# Design review of a minibinder against a deazaflavin-dependent oxidoreductase

The binder covered a largely hydrophobic surface of a nitroreductase family deazaflavin-dependent oxidoreductase from an Acidimicrobiia bacterium. Two helical stretches of the target flanked a patch of strands and loops, with charged residues along one edge. All structures and outcomes here were computed, and real binding may differ.

Target: MPFPRWLAKVNKRFTNRYLLELADQPPFAALHHRGRNSGEIYRIPLNAFPCDGGFVFALTYGSHSDWVQNVLAAGGAELEYDGQRLVLTDPHLVSRDQVQRCLPATTVVPLGLLRVREFLTMRRL

Starting binder: DEERREYYREVLEEMKKIFKKYVKSERLKRIFDDMIEEFEEIAGNEELAEEFFQLIVLFFIAVFARQ

The binder had 67 residues in three helices. Helix 1 lay against target V109 and L113. Helix 2 covered target F14 and Y18 and formed salt bridges with target R13, R17 and E21. Helix 3 ran across the middle, meeting target L19, L22, P27, F28, P45 to N47, P110 and L114. Each step mutated the baseline, the best design up to that point, and was compared with it.

1. I31M and F59L changed binder residues that rested on target Y18 and L22, respectively. Engineered into the starting baseline, the pair was predicted to preserve binding, and it was not kept. M31 added target L22 and L59 added target F28, while binder D34 lost its hydrogen bond to the backbone of target Y18. Both replacements remained hydrophobic, which probably suited this nonpolar patch.

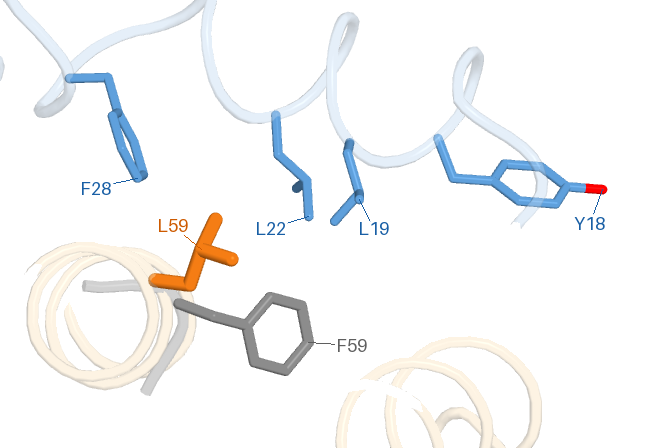
F59L is shown beside target Y18, L19, L22 and F28, with the old side chain gray, the new one orange and target residues blue. The close-ups each come from a single predicted structure, whose polar contacts are dashed; the text counts only contacts that most of the models share.

2. I31F, E41H and F60K came next. Binder I31 had contacted target Y18, E41 had grazed target R13, and F60 had covered target P110 and L113. Upon these mutations, the modelled complex formed far less readily, and they were dropped. No reliable pose emerged. Placing a charged lysine against nonpolar residues was a plausible cause, though the bulkier F31 or the lost acid could have contributed.

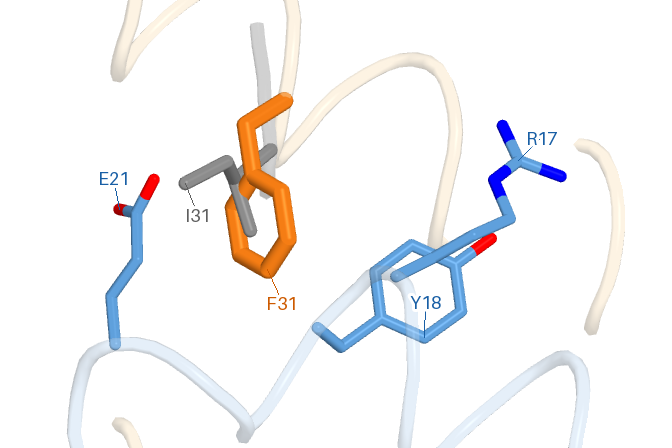
I31F is shown near target R17, Y18 and E21, with the variant laid onto the earlier design's pose.

3. I42W and F64W enlarged two binder side chains. I42 had touched target F14, while F64 lay on target V109 and P110 and made a backbone hydrogen bond with target T106. Placed in the baseline, they shifted predicted binding very unfavorably and were discarded. W64 kept those contacts, but W42 moved to target V10, and binder R66 lost a hydrogen bond to the backbone of target Q25. The larger rings may have disturbed the fit, despite new contacts with target W6.

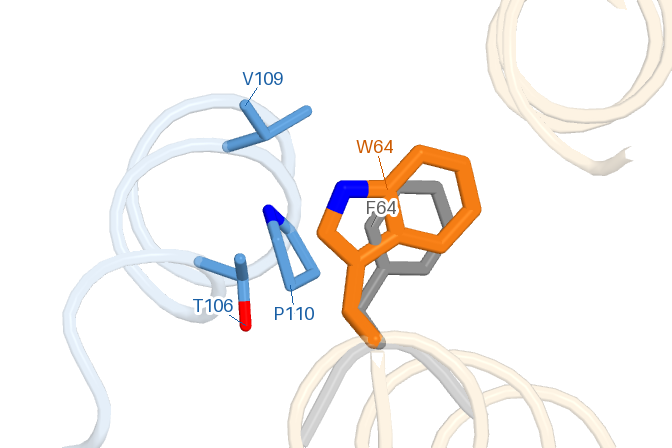
F64W is shown with target T106, V109 and P110.

4. L55I and A62G altered helix 3, where L55 had met target L19 and A62 had met target P27. Where both were made, predicted affinity climbed, and this became the baseline. I55 reached target F14 as well as L19, while G62 only brushed target P27, F28 and N47. Binder V57 gained target T60, and binder R66 now hydrogen-bonded to target Q25 itself instead of its backbone. Removing a methyl group may have let the helix settle better, but neither mutation was tested alone.

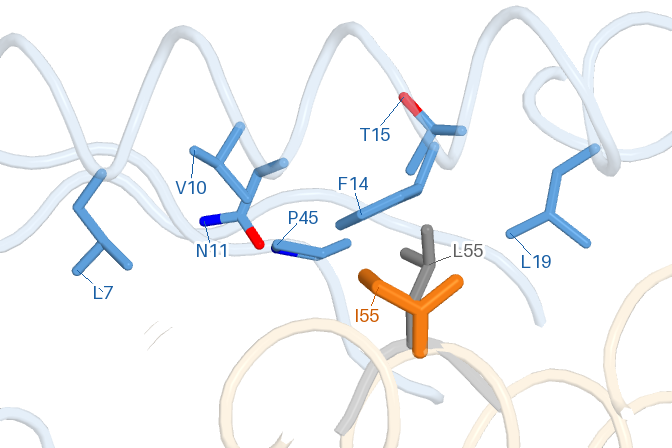
L55I is shown among target residues including F14, T15, L19 and P45.

5. E50D, Q54N and Q67L were combined. Binder E50 had no lasting contact, Q54 lay against target Y61, and the terminal Q67 touched target T106. Engineered into the baseline, they preserved predicted binding and were not retained. N54 and L67 kept the same partners, D50 grazed target Y61, and binder L58 lost target F28. A shorter amide apparently sufficed beside the tyrosine.

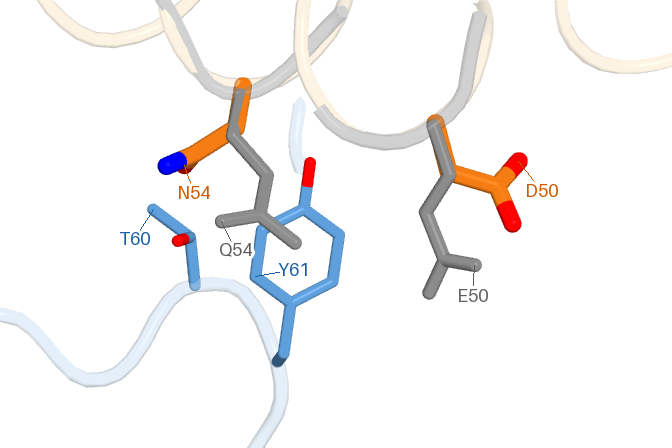
Q54N and E50D are shown near target T60 and Y61.

6. I55N and L58I were joined by Q67L. Binder I55 had contacted target F14 and L19, and Q67 target T106. Binder L58 had lain on target F28, P45, L46 and N47, with a backbone hydrogen bond to N47. Upon these mutations, the complex was predicted to form more readily, giving a new baseline. I58 kept the hydrogen bond and extended to target L19, N55 retained only L19, and L67 stayed on T106. The branched isoleucine may have fitted this hydrophobic patch better with a smaller neighbor at 55, though no mutation could be credited individually.

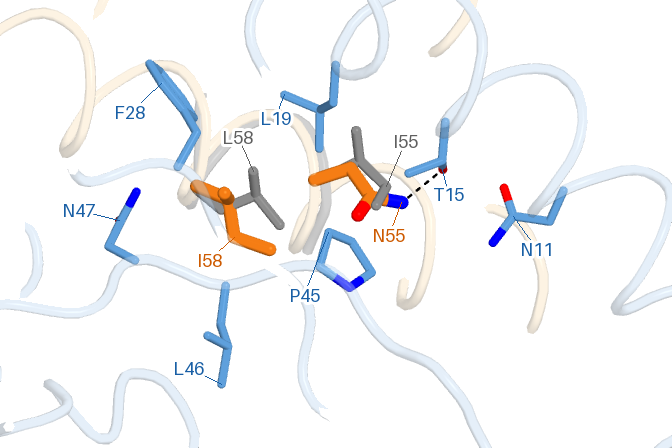
L58I and I55N are shown with target L19, F28, P45, L46 and N47.

7. V11K, V57S and F59L followed. Binder V11 had skimmed target L114, V57 had contacted target T60 and L114, and F59 had covered target L22. In the baseline, the trio shifted modelled binding very unfavorably and was dropped. K11 met target L113, S57 kept only L114, and L59 moved to target L19 and F28. Binder M15 and I18 lost their hold on the target helix carrying L113. Since F59L had been tolerated in step 1, the small, polar serine was a reasonable suspect.

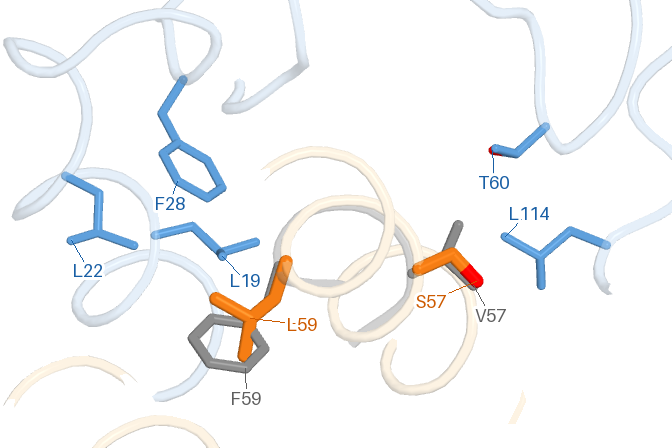
F59L and V57S are shown with target L19, L22, F28, T60 and L114.

8. Y8Q and V11K changed helix 1, where Y8 had no regular partner and V11 lightly touched target L114. With both made, predicted affinity was preserved, and the baseline stood. Q8 stayed clear of the target, while K11 lay against L114 and hydrogen-bonded to the backbone of target L113. Lysine seemed acceptable at this edge, making it an unlikely sole cause of the loss in step 7.

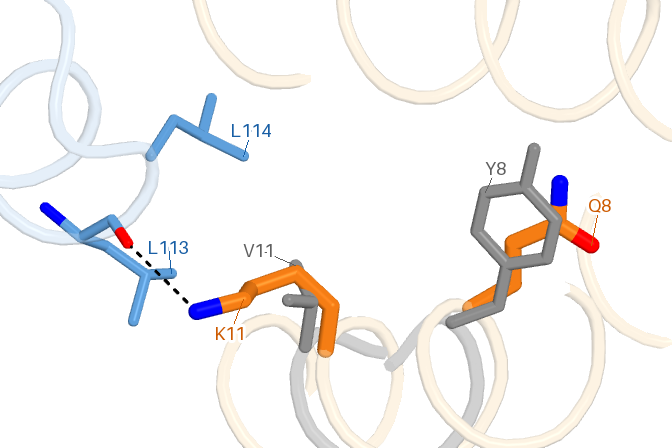
V11K and Y8Q are shown near target L113 and L114.

9. V11K, at that same edge, was paired with R66M. Binder R66 had rested on target Q25 and P27, hydrogen-bonding to Q25 and the backbone of target P26. Engineered into the baseline, the mutations left computed binding intact and were not adopted. K11 again bonded to the backbone of target L113, and M66 lay against target Q25 and F28. Nonpolar contact may have offset the arginine's lost hydrogen bonds.

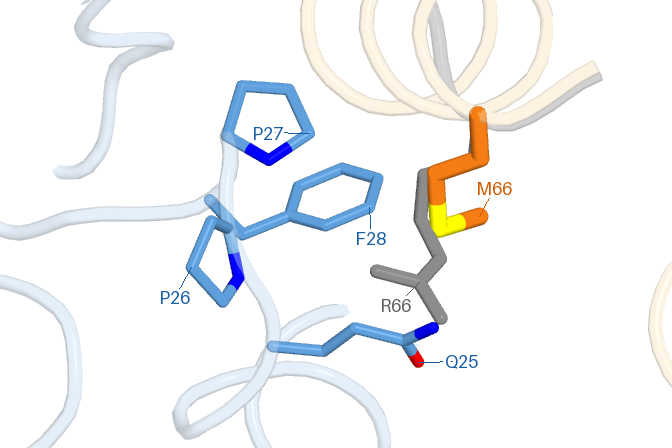
R66M is shown with target Q25, P26, P27 and F28.

10. E14Q, L48H and Q54K were made together. Binder E14 had touched target L113, Q54 had touched target Y61, and L48 had no stable contact. Upon mutation, the predicted complex formed less readily, so the baseline remained. Q14 and K54 kept their partners and H48 met target K12, but the pose shifted, separating binder E38 from target R17 and Y18. Making the binder more positive may have been unhelpful near the target's basic helix, though the contacts singled out no cause.

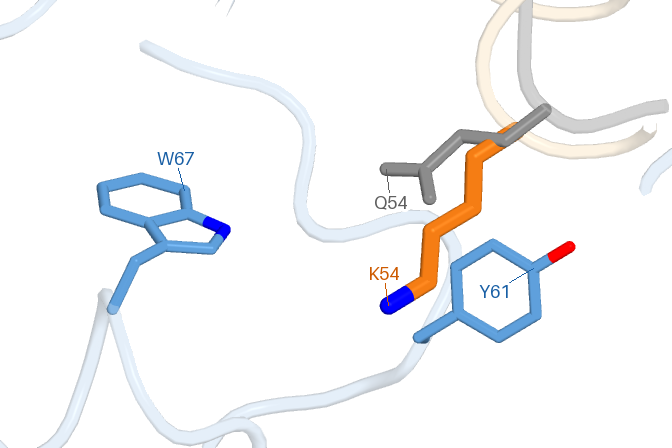
Q54K is shown near target Y61 and W67.

11. I18L and F52S replaced binder I18, which lay on target V109 and L113, and binder F52, which met target Y18. Placed in the baseline, they left predicted binding about where it was and were not kept. L18 held both partners, while S52 made no lasting contact. The pose shifted, and helix 2 gave up its salt bridges to target R17 and E21 but gained target F14, which perhaps compensated.

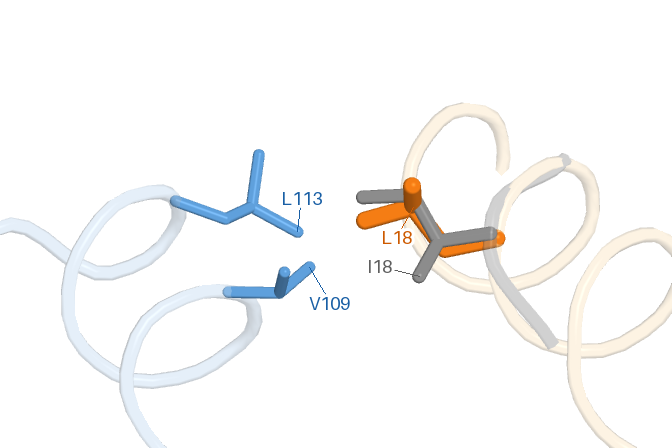
I18L is shown with target V109 and L113.

12. I18L returned with E37K and E50D. Besides binder I18 on target V109 and L113, these affected E37, which had no steady partner, and E50, which grazed target Y61. Where they were made, expected affinity was preserved, and the baseline was unchanged. L18 kept its contacts and D50 met target L7, while binder M15 lost target L113. K37 stayed off the target, which probably explained why its charge reversal was tolerated.

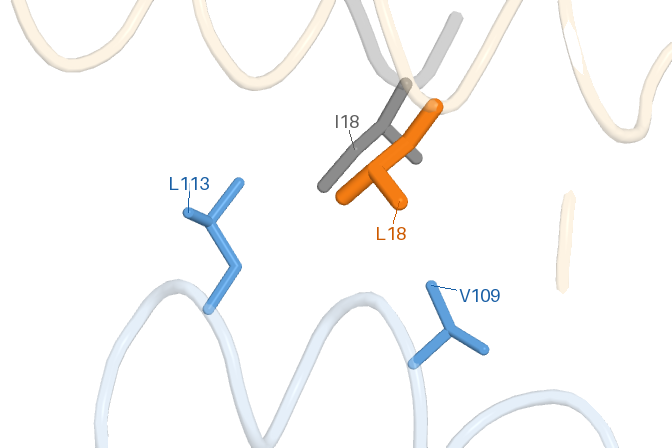
I18L is shown beside target V109 and L113.

13. I42T and I58K introduced polar side chains. Binder I42 no longer had a steady contact, whereas I58 lay on target L19, F28, P45 and L46. Engineered into the baseline, the pair was predicted to preserve binding and was not carried forward. T42 remained free. K58 lost L19 and F28, but kept the backbone hydrogen bond with target N47 and added one to the backbone of P45. The pose shifted much as in step 11. Lysine's long carbon chain may have supplied packing while its tip found a polar partner.

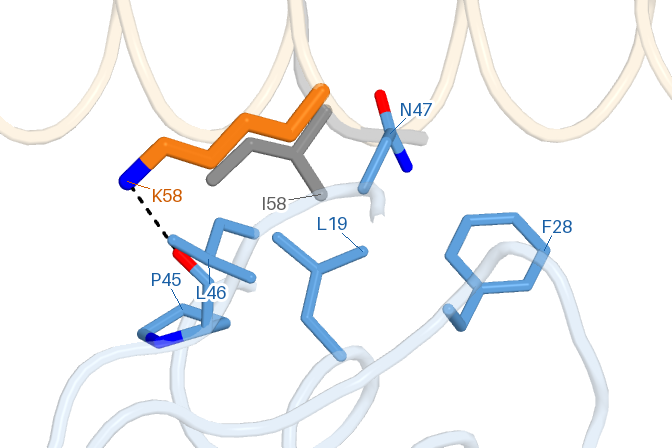
I58K is shown with target L19, F28, P45, L46 and N47.

14. I18L, E50D and F52V were combined. Binder I18 had contacted target V109 and L113, E50 had brushed target Y61, and F52 had met target Y18. Upon these mutations, the modelled complex formed about as readily, leaving the baseline in place. In a shifted pose, L18 kept only V109, D50 made a backbone hydrogen bond with Y61, and V52 skimmed target R13 and T15. New contacts from binder M35 to target T15 and L19 may have balanced the losses.

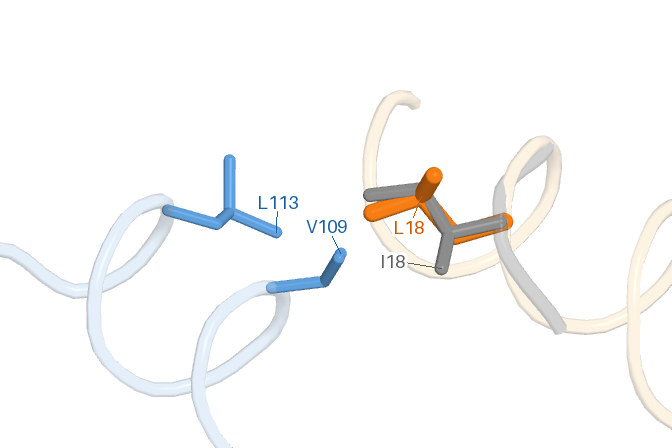
I18L is shown near target V109 and L113.

15. I18L was tried with E47D and F64M. Binder I18 had covered target V109 and L113, E47 had no stable partner, and F64 lay on target P110 with a backbone hydrogen bond to target T106. In the baseline, they left predicted binding roughly unchanged and were set aside. L18 touched its partners only lightly, D47 remained free, and M64 reproduced both interactions of F64. A flexible hydrophobic chain evidently could stand in for the ring.

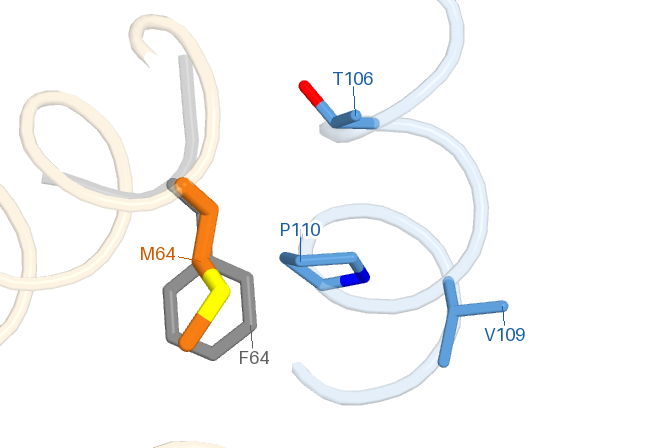
F64M is shown with target T106, V109 and P110.

16. E47H and F52I changed binder E47, which had no regular contact, and binder F52, which rested on target Y18. Where both were made, predicted affinity held, and the baseline stood. H47 met target W6, and I52 grazed target T15. Helix 2 again traded salt bridges for contact with target F14. Every variant that replaced F52 shifted, suggesting that its ring helped fix the pose without being essential to predicted affinity.

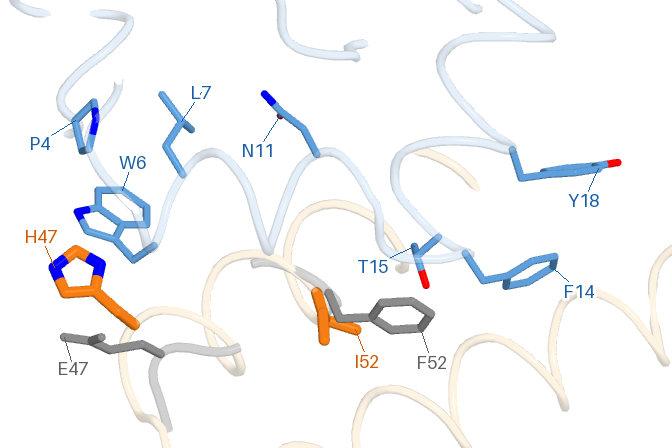
F52I and E47H are shown with target W6, F14, T15 and Y18.

The best design came from step 6 and carried L55N, L58I, A62G and Q67L. It was predicted to bind better than the start, with a confidently modelled interface.

Final binder: DEERREYYREVLEEMKKIFKKYVKSERLKRIFDDMIEEFEEIAGNEELAEEFFQNIVIFFIGVFARL

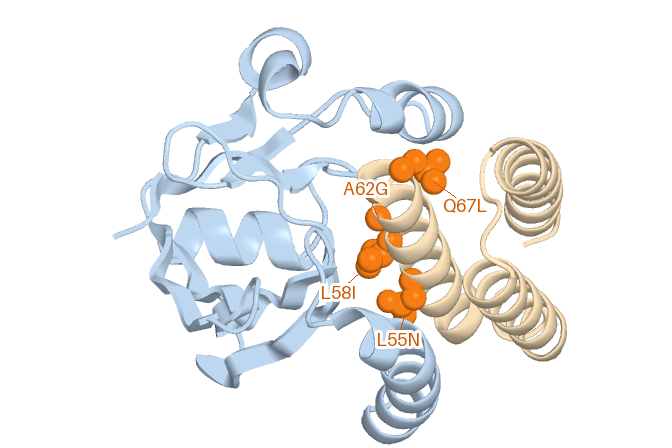
The final complex is shown with the target pale blue, the binder pale orange and side chains that differ from the start as orange spheres.

The predictions favored a mostly hydrophobic helix 3 across the target's center. Binder I58 lay on target L19, F28, P45 and L46, with N55 and the small G62 nearby, although lysine at 58 was tolerated in a shifted pose. Binder V57, F60, I61 and F64 covered target P110, L113 and L114, supported by a branched hydrophobic residue at binder position 18. Binder F59 covered target L22. Toward the edge, binder I31, M35 and F52 surrounded target Y18, while binder R27 and E38 complemented target E21 and R17, though these salt bridges could be traded for other contacts. Binder positions 11, 37, 47, 50 and 66 accepted different chemistry without improvement.

The predictions disfavored the combinations containing lysine at binder position 60, serine at 57, tryptophans at 42 and 64, or E14Q with L48H and Q54K. Because mutations came in groups, these were cautions about combinations more than about single residues. Overall, the models favored modest reshaping within helix 3 while keeping nonpolar cover over target P110, L113 and L114.